An aspartate stood exposed on one helix of the target, a cation transporter from Streptomyces (or perhaps one domain of it), with further acidic side chains around it and a pair of leucines a turn away. The binder facing it was a nanobody of 125 residues. Every outcome here was a prediction drawn from a modelled complex, and neither structures nor binding were measured.

Target sequence: MALFRRKQETETGPAVVLTVEGMHCSSCGLLIDDELEEVPGVRSARTDVRSRRSTIRLEEGATVDTDALVAAVQRAGDYKARPAD

Starting nanobody: EVQLQASGGGFVQPGGSLRLSCAASGYNFSLYRMGWFRQAPGKEREFVSAIGSIRRGTTYYADSVKGRFTISRDNSKNTVYLQMNSLRAEDTATYYCAPYPSGRYYRDEEAYDYWGQGTQVTVSS

Predicted structure:
């Protein structure tokens, strides 16, 4: 069985993208995703270590302060985050 | 192969309690989050509860079960639990557990690719 065989519709809708620095391990993205998903209004988060990007999908109608998302990344470890250009 | 063995279901009177277990094998349990869904005859499968995977284990609940159900997880046993208290007739259903990865939304049935057979809960006087 492929555990996750199709793209999920939950990966659509409004998104915030952060550039993340300091990721040097395969598990870094999972920890960052856990912290980002703790922020109220975040629907889901996916961090790609290779591209150095976190894509944060928001709940419909939610307002989420970008500073709160940056803080969440920093709670996961010694990382720095900023909005992607 | 991935196996999800849900157990602990049964017959119970309204107001009673049951504890469901979901033993998982065939994949790296600690890398995936877990959800419980339920399906009554003639109805679509609906979200019940979910728990996160890595460090925090944050819990989520459908409004209809908040305050009555508690999800928990024991990584050393590759098992997720659902404690169901104050059961009502409307809780009668087959209960399924399933893993989902980060980046997918726990309330969406489509976030989950593998379900197992489930366990039957019947609440009747």

Numbering ran sequentially along each chain, without an antibody scheme. The aspartate was Asp34, and its acidic neighbours were Asp33, Glu35, Glu37 and Glu38. The nanobody met them with Arg33 in CDR1, Ile54, Arg55, Arg56 and Thr58 in CDR2, and Ser102 in CDR3. Its CDR3 also lay along the target's strand from Arg43 to Ala45, while Tyr27 and Tyr32 in CDR1 rested on the target's N-terminal tail. Each step replaced residues in the working design, the best nanobody so far.

Upon the first replacements, Leu31→Phe in CDR1 and Gly52→Arg in CDR2, the complex was predicted to form more readily. The leucine had only grazed the target's Leu30, whereas the larger phenylalanine packed against it. The glycine had made no lasting contact, but arginine formed salt bridges with the target's Asp34, Glu37 and Glu38 and hydrogen-bonded to the Asp34 backbone. Either a filled hydrophobic gap or a cation among carboxylates could have explained the gain. Both were carried forward.

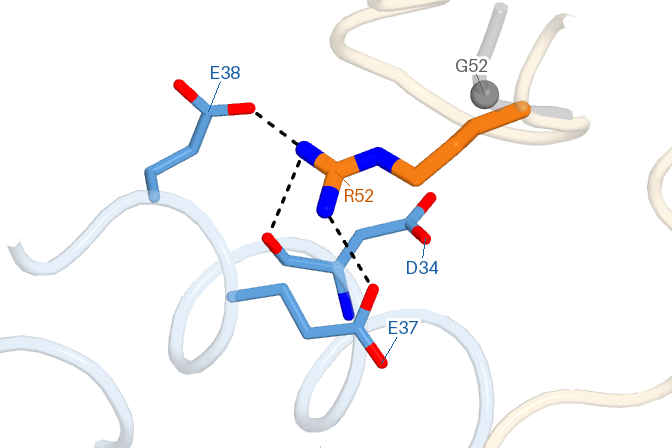
Gly52→Arg, with the old residue in gray, the new one in orange and the target's Asp34, Glu37 and Glu38 in blue. Dashes in these pictures mark polar contacts in a single prediction; the text goes by what most predictions agree on, which may be fewer bonds.

Once Arg52→Gln and Arg55→Tyr were introduced in CDR2, the nanobody became a weaker binder in the model. Glutamine still lay against the target's Asp34 and hydrogen-bonded to Glu37, but could form no salt bridges. Arg55, which by now donated hydrogen bonds to the backbone of the target's Arg75 and Ala76, gave way to a ring that simply packed on Leu31. Removing two positive charges beside an acidic helix was a likely cost, and the pair was dropped.

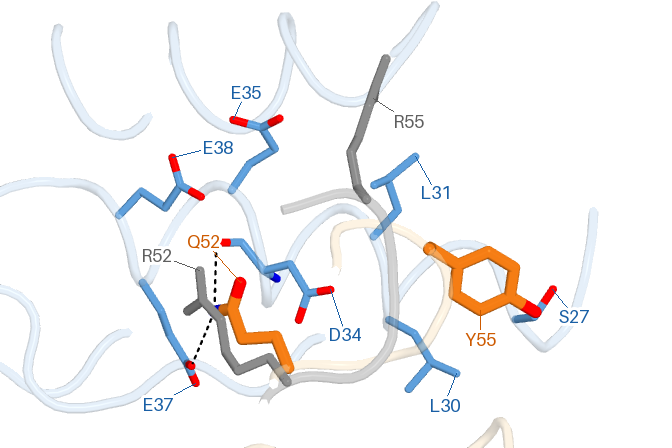
Arg52→Gln and Arg55→Tyr, with the target's Leu31, Asp34, Glu35, Glu37 and Glu38.

Against the target, the form carrying Thr58→Asn in CDR2 and Ser102→Asn, Tyr105→Thr and Tyr112→Pro in CDR3 was predicted to perform far worse than the working design. Thr58 and Ser102 had hydrogen-bonded to the target's Glu38 and Asp33, respectively, and Tyr105 had leaned on Arg43. The variant found no reliable pose, so no new contacts could be read. Tyr112 had no stable contact to lose, but proline restricts the backbone and may have distorted the loop.

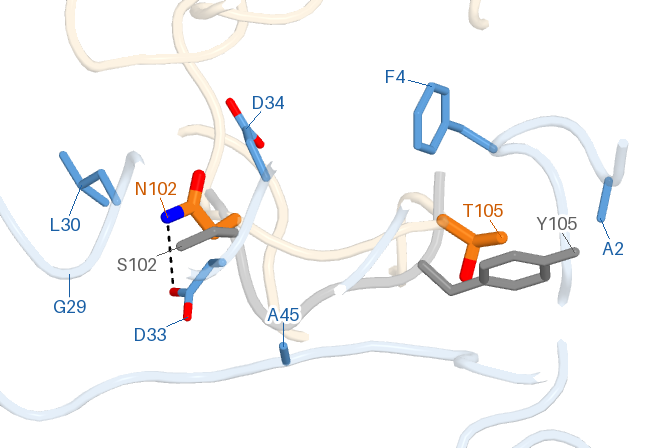
Ser102→Asn and Tyr105→Thr, with the target's Leu30, Asp33, Asp34 and Ala45.

With Arg104→Lys and Tyr114→Asp, both in CDR3, predicted binding suffered. The arginine had merely brushed the target's Arg5, Arg6 and Ser44, and lysine brushed only Ser44. Tyr114 had packed against the target's Leu3, a hydrophobic contact that aspartate did not keep. The pose shifted, and the nanobody's Tyr32 and Pro99 also left Leu3. The ring may have helped support that arrangement, though its removal was not tested alone.

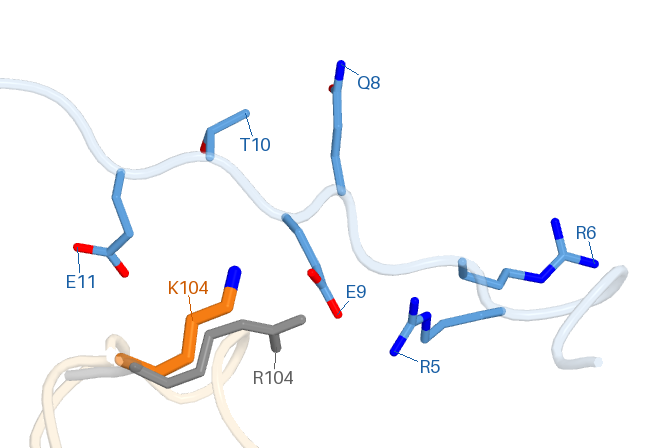
Arg104→Lys, with the target's Arg5, Arg6, Glu9 and Glu11.

When Tyr32→Phe, Arg55→Glu, Thr58→Arg and Tyr105→Asp were made together, computed binding went down. In a shifted pose, Phe32 moved from the target's Leu3 to Phe4 and Leu30, and Arg58 gained a salt bridge with Glu38. However, Glu55 lost the hydrogen bonds to the target's Arg75 and Ala76, and Asp105 lost the packing on Arg43. A carboxylate cannot donate to backbone carbonyls, and the new acids probably suited this acidic surface poorly.

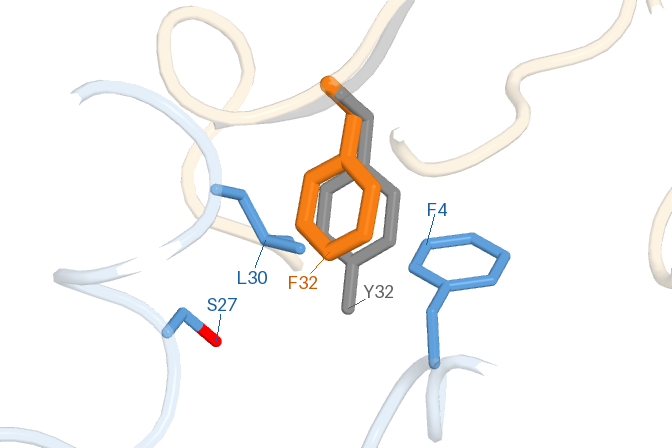
Tyr32→Phe, with the old binder laid onto the new pose, beside the target's Phe4, Ser27 and Leu30.

The next step evaluated Arg33→Glu in CDR1 with Ser102→Met, Glu110→Tyr and Tyr112→Phe in CDR3. This nanobody was predicted to bind far more weakly than the working design, and it had no trustworthy pose. Arg33 had bridged the target's Asp34 and Glu37, so reversing its charge would be expected to turn attraction into repulsion. Methionine also lacked the hydroxyl that Ser102 had offered to Asp33. The other two positions had made no persistent contact.

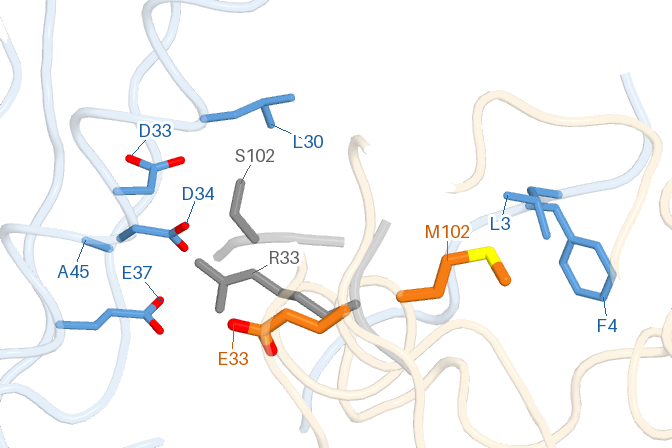
Arg33→Glu and Ser102→Met, laid onto the earlier pose, with the target's Asp33, Asp34 and Glu37.

Upon Ser102→Glu and Tyr105→Phe in CDR3, the modelled complex formed less readily. Phenylalanine packed against the target's Arg43 as tyrosine had. Glutamate touched the target's Leu30 and Asp33, but exchanged the serine's hydrogen bond for a close approach of two negative charges, the more plausible source of the loss. The nanobody's Tyr32 and Pro99 also slipped off Leu3.

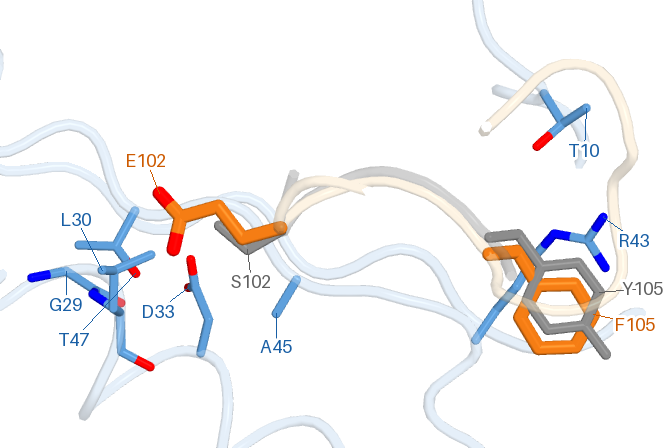
Ser102→Glu and Tyr105→Phe, with the target's Leu30, Asp33 and Arg43.

Once Ile54→Val in CDR2 and Ser102→Asn in CDR3 were introduced, the nanobody became a tighter binder by prediction. Valine, one carbon smaller, kept the packing against the target's Leu30 and Leu31. Asparagine, a neutral donor like serine, kept the hydrogen bond to Asp33. The new contact was next door, where the backbone of the nanobody's Gly103 hydrogen-bonded to the target's Ser44, perhaps reflecting a better-seated loop. Both replacements were retained, which suggested that Asn102 alone had not caused the third step's loss.

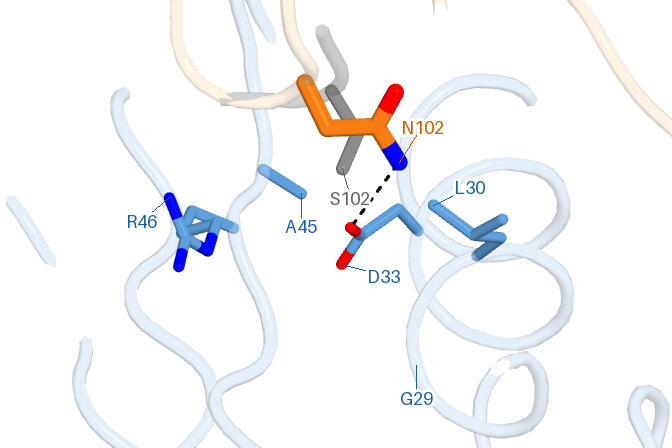
Ser102→Asn, with the target's Gly29, Leu30, Asp33 and Ala45.

Against the target, the form with Arg52→Lys and Gly57→Arg in CDR2 performed better than the working design in the prediction. Lysine kept the salt bridge with the target's Glu37 but gave up the arginine's bonds to Glu38 and the Asp34 backbone. Position 57 had no settled partner before or after. These contacts did not explain the gain, although extra positive charge near an acidic surface may have helped at longer range. Both entered the working design.

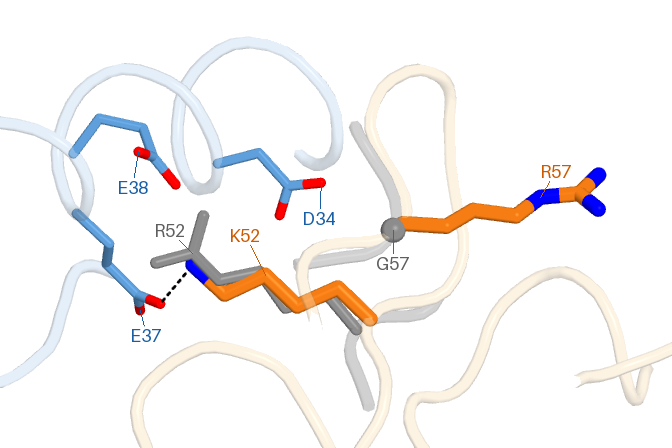
Arg52→Lys and Gly57→Arg, with the target's Asp34, Glu37 and Glu38.

As for Tyr27→Met in CDR1 and Thr58→Tyr in CDR2, predicted binding was essentially unaffected. Methionine gave up the ring's contact with the target's Leu3. Where threonine had hydrogen-bonded to Glu38, tyrosine lay across the target's Asp34, Glu35 and Glu38 and hydrogen-bonded to Glu35. The nanobody's framework Tyr60 took over bonding to Glu38, while its Arg56 lost its packing there. Gains and losses may have cancelled, and the working design stayed as it was.

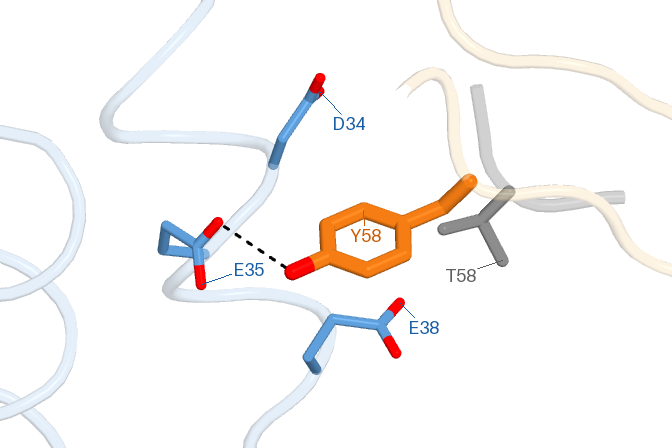
Thr58→Tyr, with the target's Asp34, Glu35 and Glu38.

When Thr58→His in CDR2 was combined with Gly103→Leu in CDR3, computed binding went down sharply, leaving no dependable pose. Besides the threonine's bond to the target's Glu38, the step disturbed a glycine whose backbone hydrogen-bonded to Ser44 and Ala45. Such pairing requires a close approach to the strand, which a leucine side chain may have blocked. A contribution from histidine could not be excluded.

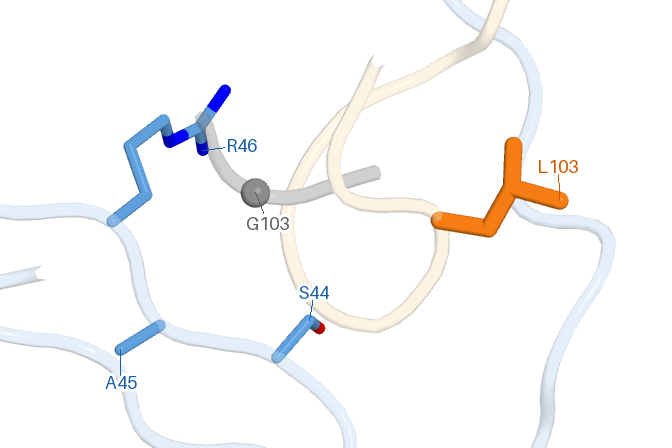
Gly103→Leu, laid onto the earlier pose, with the target's Ser44, Ala45 and Arg46.

Arg55→Ile and Arg56→Trp were then evaluated in CDR2. This nanobody was expected to bind far more weakly than the working design, and its placement was uncertain. Arg55 had packed on the target's Leu31 and bonded to the Ala76 backbone. Arg56 had formed a salt bridge with Glu35 and lain against Glu38, albeit near the like charge of Arg75. Two hydrophobic residues probably left these polar groups without suitable partners.

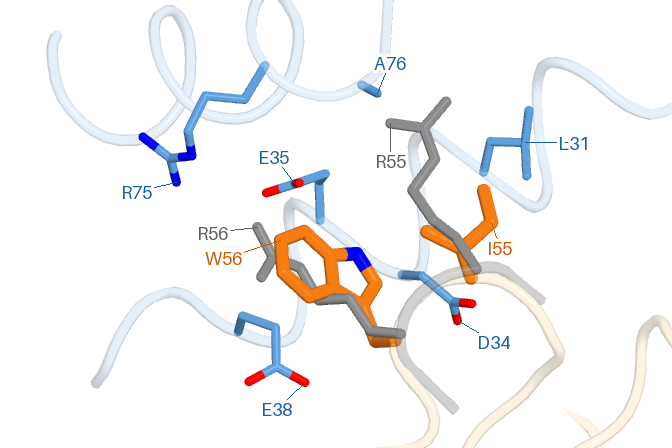
Arg55→Ile and Arg56→Trp, with the target's Leu31, Glu35, Glu38, Arg75 and Ala76.

Upon Phe31→Tyr and Tyr32→Asp in CDR1, with Tyr105→Ser and Asp108→Val in CDR3, the complex was predicted to form far less readily. No credible pose emerged. The two CDR1 rings had covered the target's Leu30, Leu3 and Phe4, while Tyr105 had packed on Arg43 and Asp108 had formed a salt bridge with it. Making CDR1 more polar while stripping Arg43 of both partners may have loosened two regions at once.

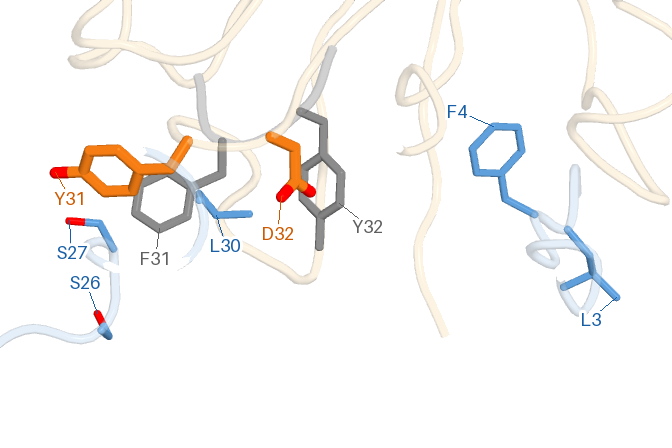
Phe31→Tyr and Tyr32→Asp, with the target's Leu3, Phe4, Ser27 and Leu30.

Once Phe31→Asn, Tyr32→Arg, Tyr105→Arg and Asp113→Trp were introduced, the nanobody became a far weaker binder in the model, again without a well-defined pose. Asparagine offered little to the target's Leu30, arginine at 105 would have brought like charge toward Arg43, and tryptophan added bulk where Asp113 had touched Phe4. The ring at 32, which had rested on Leu3 and Phe4, was gone too. No single cause could be separated out.

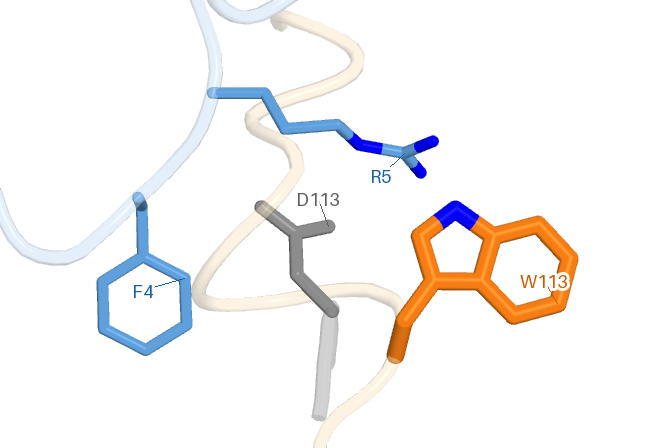
Asp113→Trp, laid onto the earlier pose, with the target's Phe4 and Arg5.

Against the target, the form bearing Arg55→Lys in CDR2 and Tyr100→Leu in CDR3 was computed to perform far worse than the working design. Lysine preserved the charge but only skimmed the target's Leu31, Asp34 and Arg75, losing the hydrogen bond to Ala76. Leu100 lost the tyrosine's faint contact with Phe4, and the nanobody's Tyr27 and Tyr32 came off the tail. Although Lys52 gained bonds to the acidic helix, the result suggested that position 55 needed arginine's reach and flat guanidinium group, or that Tyr100 supported the loops.

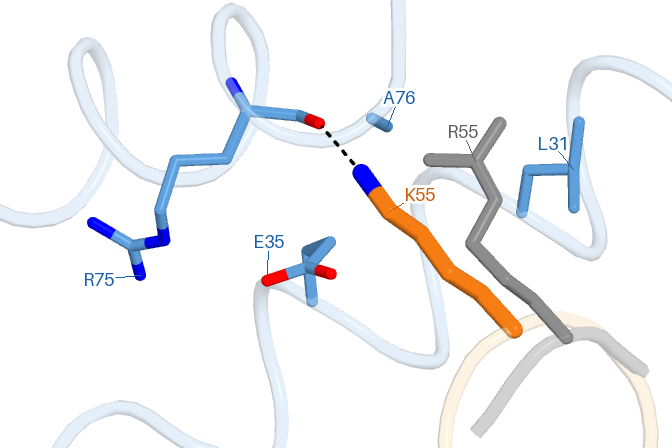
Arg55→Lys, with the target's Leu31, Glu35, Arg75 and Ala76.

With Tyr27→Met, Tyr32→Ser, Thr58→Tyr and Tyr105→Gln, predicted binding improved. The pose shifted, and neither Met27 nor Ser32 held the target's tail as the tyrosines had. Tyr58 again spread over Asp34, Glu35 and Glu38. Gln105 kept the packing on the target's Arg43 and added a hydrogen bond to its backbone, while the nanobody's Arg107 gained a salt bridge with Glu59. Since Met27 and Tyr58 together had made little difference earlier, the gain appeared to require Ser32, Gln105 or both. All four were kept.

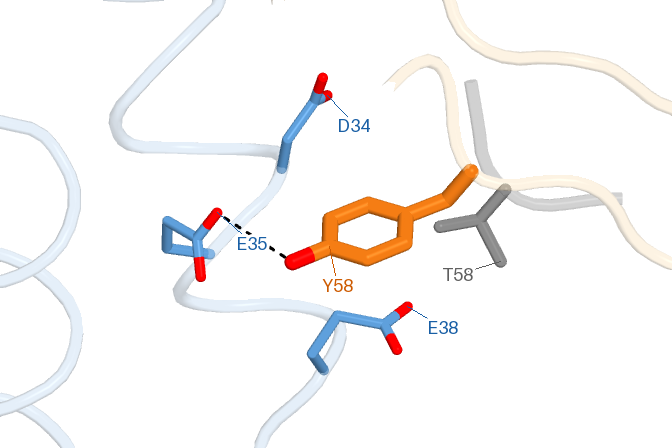
Thr58→Tyr, with the target's Asp34, Glu35 and Glu38.

This was the best design overall, with a confidently modelled interface and predicted binding far better than at the start. It carried Tyr27→Met, Leu31→Phe, Tyr32→Ser, Gly52→Lys, Ile54→Val, Gly57→Arg, Thr58→Tyr, Ser102→Asn and Tyr105→Gln.

Final nanobody: EVQLQASGGGFVQPGGSLRLSCAASGMNFSFSRMGWFRQAPGKEREFVSAIKSVRRRYTYYADSVKGRFTISRDNSKNTVYLQMNSLRAEDTATYYCAPYPNGRQYRDEEAYDYWGQGTQVTVSS

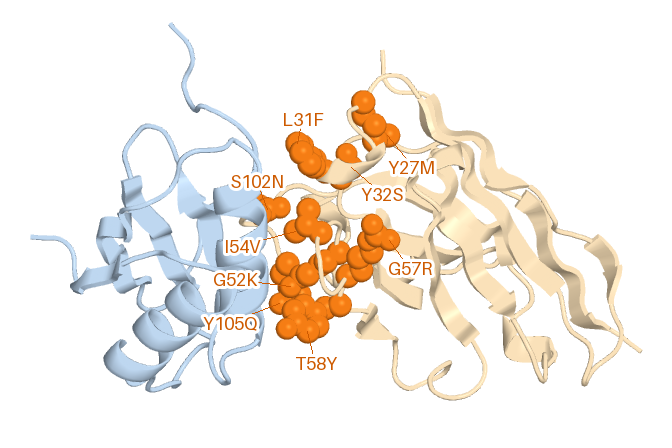
The whole final complex, with the target in pale blue, the nanobody in pale orange and side chains differing from the start as orange spheres.

The predictions favored a binder that met the target's acidic helix with cations and hydrogen-bond donors: Arg33 and Lys52 at Asp34 and Glu37, Tyr58 and Tyr60 at Glu35 and Glu38, and a small neutral donor, Asn102, at Asp33. The target's Leu30 and Leu31 suited the hydrophobic Phe31 and Val54, with Arg55 lying across Leu31 to reach the Ala76 backbone. Along the target's strand, the favored arrangement was Gly103 against Ser44 and Ala45, with Gln105 and Asp108 at Arg43. Further out, the binder's Arg104 and Arg107 paired with the target's Glu9 and Glu59. Aromatic packing on the target's Leu3 and Phe4 appeared dispensable.

The predictions disfavored acids at binder positions 33, 55 and 102, loss of the positive charge at 52 or 56, bulk at 103, proline at 112, and every replacement tried for Phe31 or Arg55. Because replacements always came in groups, each of these preferences remained an inference.